# Reading an antibody interface on ribosomal protein bL17

A methionine stands on a strand of the large ribosomal subunit protein bL17, in a site that mixes nonpolar side chains with basic and acidic ones. The designs below are variants of an antibody Fv directed at this site. Every structure and outcome described here comes from computational prediction, not measurement.

Target sequence: MRHGHGLRKLNRTSSHRLAMLQNMMNSLIEHEVIKTTVPKAKELRRVIEPMITLAKKPTVANKRLAFDRLRDRDSVVKLFGELGPRFAARPGGYTRILKMGFRVGDNAPMALVELVDRPEIKEEAAEQGAAE

Starting Fv: VH: EVQLVQSGAEVKKPGASVKVSCKASGYTLATYLMHWVRQAPGQGLEWIGYILAKINDITYARKFQGRVTMTADTSTSTVYMELSSLRSEDTAVYYCARQKGLSGKYFAYWGQGTLVTVSS VL: DVQVTQSPSSLSASVGDRVTITCRSSQSVIDEYGINLFSWYLHKPGKAPQLLIYEASNRASGVPDRFSGSGSGTDFTLTISSLQPEDFATYYCQQNLLMRATFGQGTKVEIK

Backbone model:
């Protein structure tokens, strides 16, 4: 992500960070919920929300950019086919971070990260009353 | 509609184990937190733990750590709570309850309860 | 762990009375979105608990207007403005900050 002042410069350890963020983004797209530490949850929010905004405009260029970040075809298909349309009317705030206490062992602060507006019924049936 | 239907009453001897089931309908089981809560005779509600099956995220109350196991079978939309090394004070009605998972962490849907009696 | 203290433990009242029940948590239950992670339940013998109030002040679907919740942070109140015959039950408050739920001890509301 690069905008305005203070463009972040990648360094030698950034490949581990990039791989971690890619894995978390792909997991969040697939499962719509993940558990991680609070610092990682905040970082994930910072990178996934622009991806969902990108998915609102399903151009070839935007799909290529999303693949460059995610490196997972199934994630890109779901991002543009399902998540983009789902959040089309929402200007932002597609995720929620739910604090979960502390992990046994290292006492790390834990959180769930969820995509908002998850359907209650995810199978085929489009229940008219249930969908509204 | 969301419905949670629990297995029937159980009578157990001290030292045994019990496994209570909670079958969910009206939603995708794996994507929502399922909690277990009990009430012993003359006592209040006591939280036991939760399972979020989609990501295998399980947390137990400290009191039950080491004696409780929660599992899920998403193909049958059923969660299980197993309590081992039963004591007479484990006699209680056991409830499953589904949490709504965004803002406000509250239990909107409850099973009918399962009486577990531990006696000699 | 967050502790929740509920009072009174029991009360006697007549139909038509105004009833108040209070809970105090050992720490603030407001999340980073400004939401009080605090709820109230009604429980009758032989039945499952029933959600009354969520997020401190919102009535659950189908809950009559006579039930109201108030408070924020650490101090919470459930009010029944005019007690009805079906309201004789045990009431529980609950916090669920950090996904480790804690219930108050309960308040039994009995007919006078």

Binder residues carry HC (heavy chain) or LC (light chain), and unprefixed residues belong to the target. Numbering is sequential along each chain. Each design is built on and compared with the baseline, the best design so far.

## Design 1

Q: What does HC T31D, which puts an acid in CDR-H1, do to the starting Fv?

A: It ranks far higher and becomes the baseline. The threonine's backbone hydrogen-bonds to target R118, whereas the aspartate holds no lasting contact. Elsewhere, HC K54 gains a hydrogen bond to the target H31 backbone and LC M99 reaches L112. The local contacts do not explain so large a predicted gain.

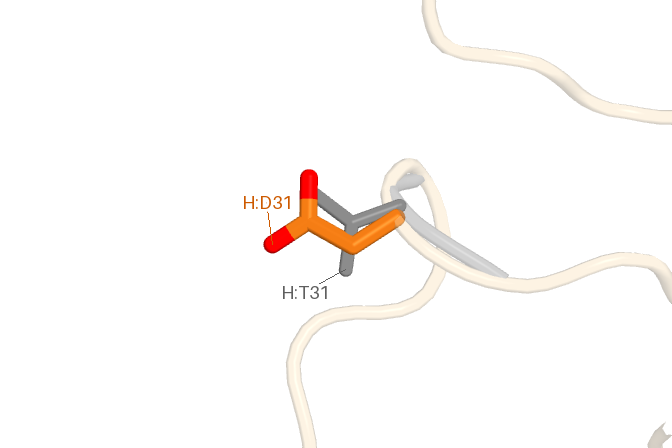
HC T31D, with the old side chain gray and the new one orange; target residues, blue in the close-ups, are too distant to appear here. Only one of the repeated predictions is pictured each time, with dashes for its possible hydrogen bonds; the text counts only contacts that most of the models share.

## Design 2

Q: How does HC K54W in CDR-H2 fare?

A: It ranks lower, so the lysine stays. Lysine lies against target H31 and V33 and bonds to the H31 backbone. Tryptophan spreads over S27, H31 and I34 and bonds to the V33 backbone instead. The Fv moves and loses hydrogen bonds to R96 and K99, suggesting that the ring fits at the expense of other loops.

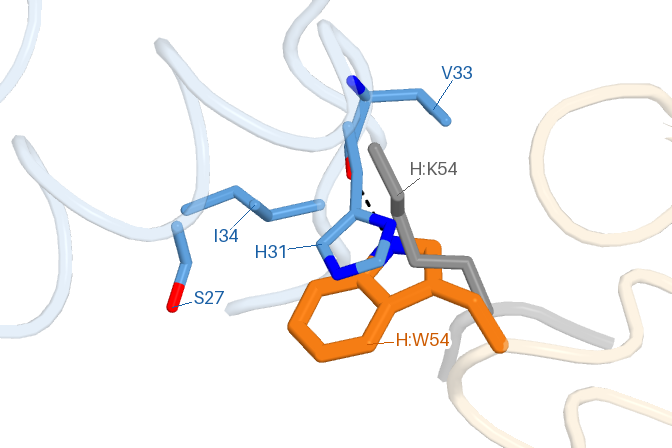
HC K54W with target S27, H31, V33 and I34.

## Design 3

Q: HC S103T adds a methyl group in CDR-H3. What follows?

A: The change is predicted to be deleterious and is dropped. Both side chains contact target R96 and L98, but only serine hydrogen-bonds to R96. Branching may turn the hydroxyl away from its partner.

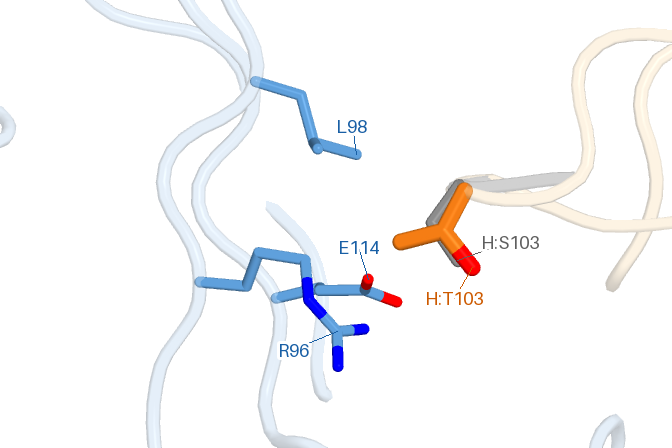
HC S103T with target R96, L98 and E114.

## Design 4

Q: What comes of HC Y32F/LC E32D, in CDR-H1 and CDR-L1?

A: The pair is a predicted gain and becomes the baseline. Phenylalanine settles against target I121, where tyrosine has no stable partner. The shorter acid stays against K99, exchanging a hydrogen bond to its backbone for a salt bridge. Contacts with R118, Q128 and L98 also appear elsewhere. Neither change can be credited alone.

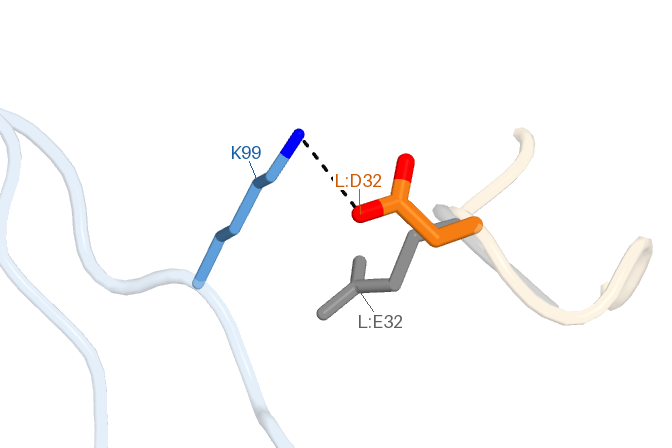
LC E32D with target K99.

## Design 5

Q: HC D57W replaces a CDR-H2 acid with a large ring. How does it rank?

A: It ranks lower, and the baseline stands. Tryptophan touches target K35, M100, M110, A111 and L112 but gives up the aspartate's salt bridge to K35, and the Fv repositions. The broader contact apparently cannot repay those costs.

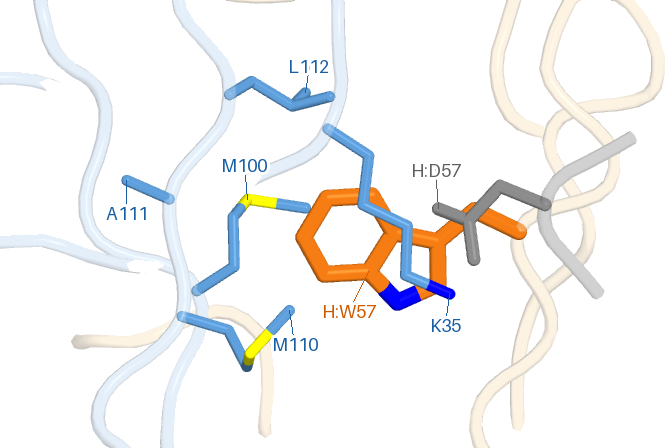
HC D57W with target K35, M100, M110, A111 and L112.

## Design 6

Q: What is the effect of LC M99F in CDR-L3?

A: It is predicted to boost binding greatly and is carried forward. Phenylalanine covers the same target residues as methionine: L98, M100 and L112. A rigid ring may fill this nonpolar patch better than a flexible chain. Elsewhere, HC D31 gains a salt bridge to R118, and hydrogen bonds form to E120 and E124 while others to H31 and Q128 disappear.

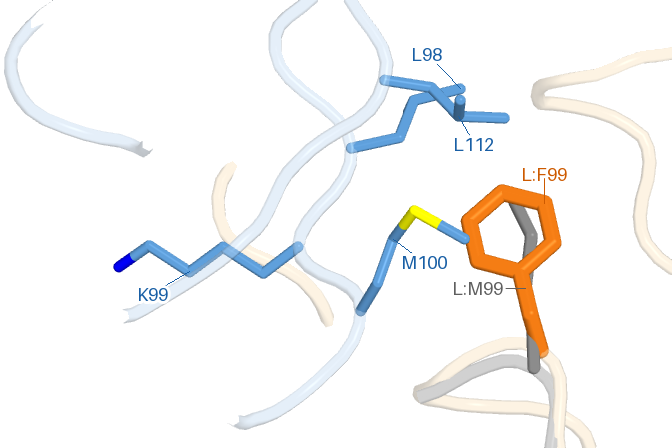
LC M99F with target L98, K99, M100 and L112.

## Design 7

Q: How does HC F32Y/L33M in CDR-H1 compare?

A: It is predicted to be neutral and is not kept. Phenylalanine rests against target E120 and I121, while tyrosine only grazes E120. Methionine brushes L112, where leucine has no regular contact. The Fv moves and loses a salt bridge to E124, so the contacts leave the unchanged rank unexplained.

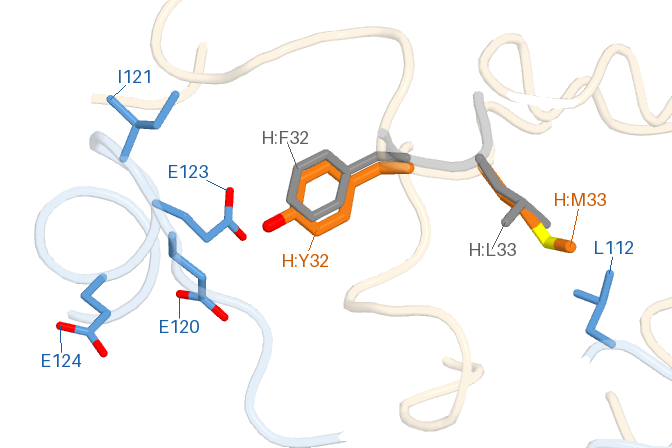
HC F32Y/L33M with target L112, E120, I121, E123 and E124.

## Design 8

Q: What happens with LC L97Y in CDR-L3?

A: It ranks about level, leaving the baseline in place. Leucine only skims target K99, and tyrosine finds no lasting partner, so the ring seems to have little to act on.

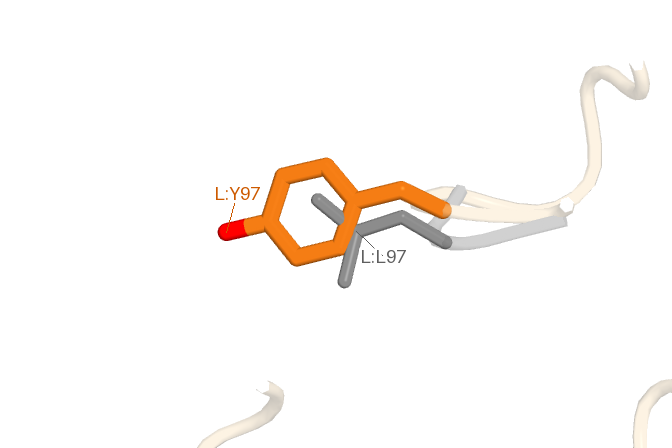
LC L97Y, with no target residue near enough to draw.

## Design 9

Q: How does HC D57Y in CDR-H2 fare?

A: It is a large predicted loss, and aspartate stays. Tyrosine lies against target K35 and M100 without the salt bridge to K35. Both aromatic replacements forfeit that bridge and rank lower, which points to charge as what matters here.

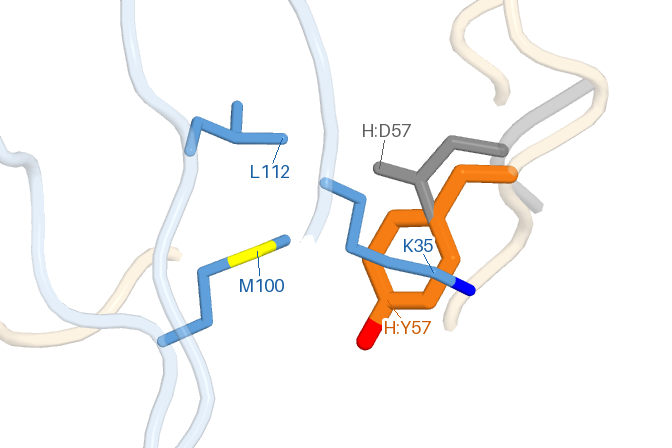
HC D57Y with target K35, M100 and L112.

## Design 10

Q: LC L97R brings a positive charge into CDR-L3. What results?

A: The change is predicted to be neutral and is left out. Leucine's faint contact with target K99 vanishes, and arginine engages nothing consistently, perhaps keeping its charge clear of that lysine.

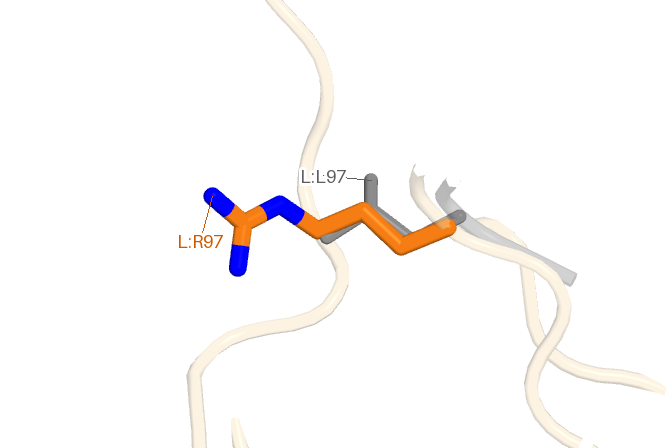
LC L97R, with no target residue near enough to draw.

## Design 11

Q: What does HC D31L/I55T, spanning CDR-H1 and CDR-H2, do?

A: It is predicted to diminish binding and is dropped. Leucine keeps the backbone hydrogen bond to target R118 and removes a like-charge approach to E120, but loses the R118 salt bridge. Threonine retains isoleucine's contact with V33 and adds I34. HC R98 also loses its bridge to E124. Lost charge pairing is a plausible cause, though neither change is isolated.

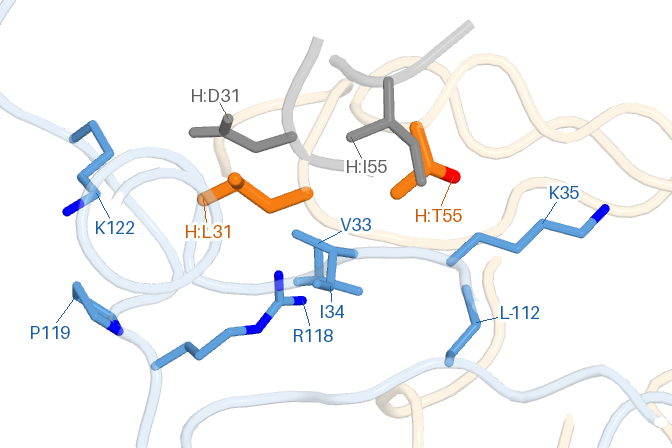
HC D31L/I55T with target V33, I34, K35, L112, R118, P119 and K122.

## Design 12

Q: Where does LC S61Y in CDR-L2 rank?

A: It ranks alongside the baseline, which stays. Both residues touch target Q128 and hydrogen-bond to its backbone, so the larger side chain appears to add little.

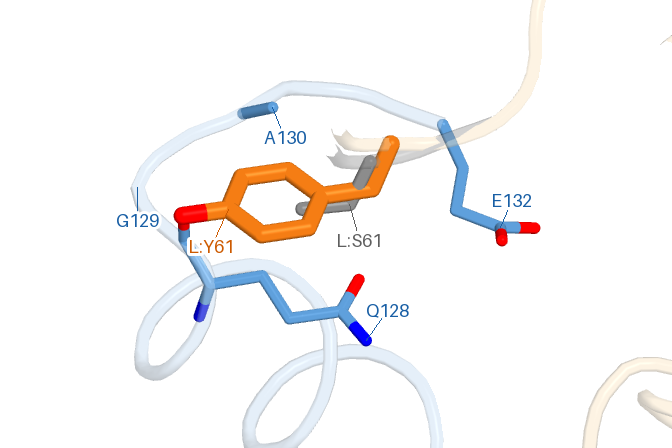
LC S61Y with target Q128, G129, A130 and E132.

## Design 13

Q: What follows from HC R98T at the base of CDR-H3?

A: The result is a predicted loss, so arginine remains. Its salt bridge to target E124 gives way to a glancing contact with I121. The Fv resettles and the bridge from HC D31 to R118 also goes, suggesting that the arginine helps hold the heavy chain in position.

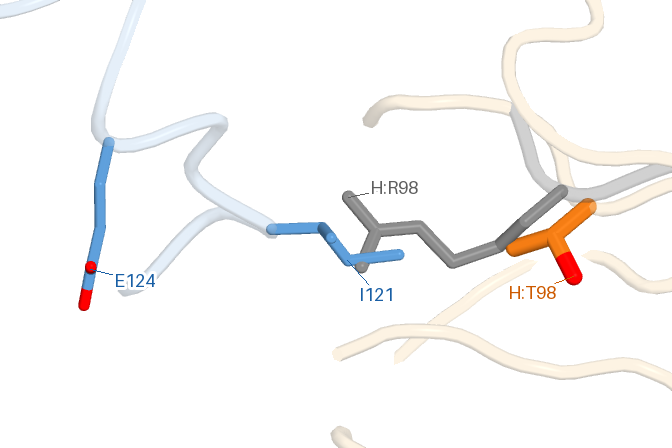
HC R98T with target I121 and E124.

## Design 14

Q: How does LC D32H/F99Y, in CDR-L1 and CDR-L3, compare?

A: It ranks far lower and is discarded. Histidine still touches target K99 and adds a bond to the I97 backbone, but the K99 salt bridge is gone. Tyrosine keeps phenylalanine's contacts with L98, M100 and L112 while bringing a hydroxyl to that nonpolar patch. Either could be costly, and heavy-chain contacts with E114 and E124 are lost too.

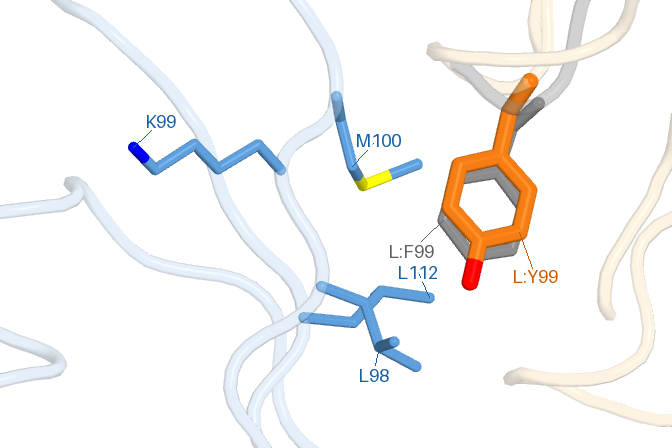
LC F99Y with target L98, K99, M100 and L112.

## Design 15

Q: What comes of HC K54R/LC L98Y, in CDR-H2 and CDR-L3?

A: Together they are predicted to be neutral, and neither is kept. Arginine preserves lysine's contacts with target H31 and V33, though it nears the like-charged K122. Tyrosine, like leucine, lies against K99 and M100. These retained contacts may explain the similar rank.

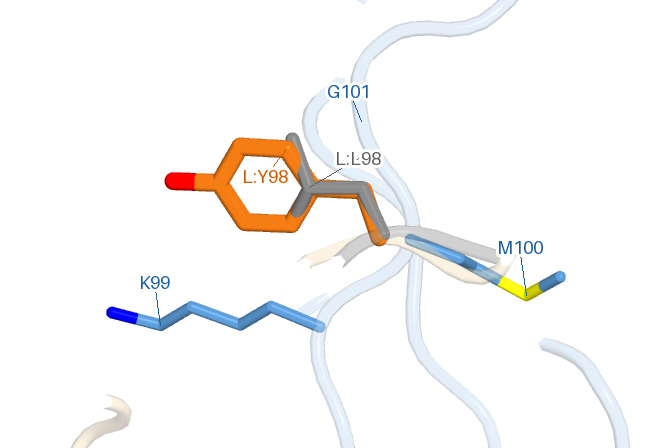
LC L98Y with target K99, M100 and G101.

## Design 16

Q: What is the effect of HC K100W in CDR-H3?

A: The rank is about the same, and the baseline holds. Lysine's salt bridge to target E124 is exchanged for ring contacts along I121, E124, A125 and Q128. Packing along this helix appears to offset the lost charge pair.

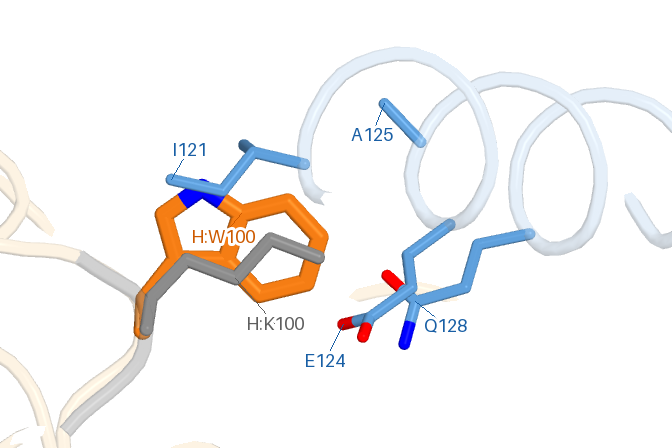
HC K100W with target I121, E124, A125 and Q128.

## Design 17

Q: How does LC L97I in CDR-L3 fare?

A: It is predicted to be neutral and is not adopted. Isoleucine lacks even leucine's light touch on target K99. Tyrosine and arginine behave similarly, so this position probably contributes little.

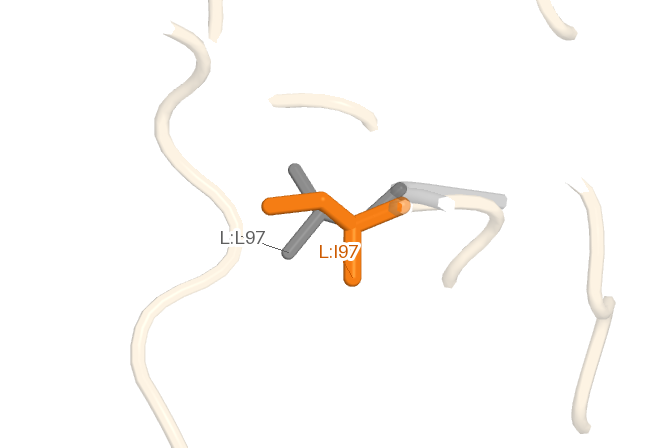
LC L97I, with no target residue near enough to draw.

## What bL17 wants from a binder

Design 6 is the overall best. It carries HC T31D/Y32F and LC E32D/M99F, ranks far higher than the start and has a confidently predicted interface.

Final Fv: VH: EVQLVQSGAEVKKPGASVKVSCKASGYTLADFLMHWVRQAPGQGLEWIGYILAKINDITYARKFQGRVTMTADTSTSTVYMELSSLRSEDTAVYYCARQKGLSGKYFAYWGQGTLVTVSS VL: DVQVTQSPSSLSASVGDRVTITCRSSQSVIDDYGINLFSWYLHKPGKAPQLLIYEASNRASGVPDRFSGSGSGTDFTLTISSLQPEDFATYYCQQNLLFRATFGQGTKVEIK

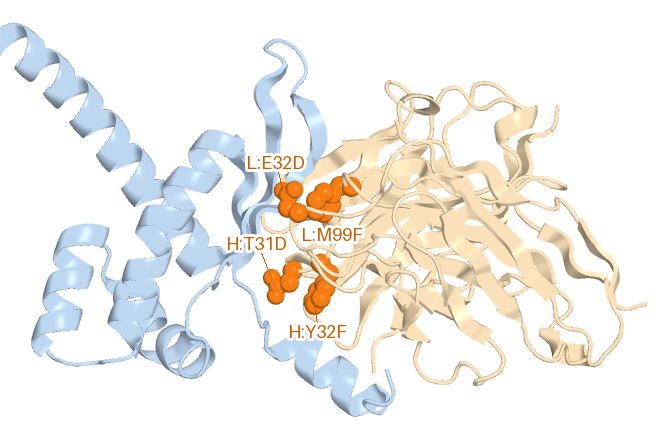
The whole final complex, with the target pale blue, the binder pale orange and side chains that differ from the start as orange spheres.

The predictions favor a nonpolar contact supported by charge pairs. Phenylalanine at LC 99 suits the target patch of L98, M100 and L112. Aspartates at HC 57, HC 31 and LC 32 meet K35, R118 and K99 respectively, while arginine at HC 98 meets E124. Serine at HC 103 supplies a small hydroxyl-bearing side chain for R96 and E114, and phenylalanine at HC 32 lies against I121. Support for HC F32 and LC D32 comes only from paired changes.

There is latitude at LC 97 and LC 61, and HC 100 accepts lysine or tryptophan. The predictions disfavor aromatics at HC 57, tryptophan at HC 54, threonine at HC 98 or HC 103, and the pairs HC D31L/I55T and LC D32H/F99Y. Above all, they caution against adding bulk where it costs the salt bridge to K35 or displaces the rest of the Fv.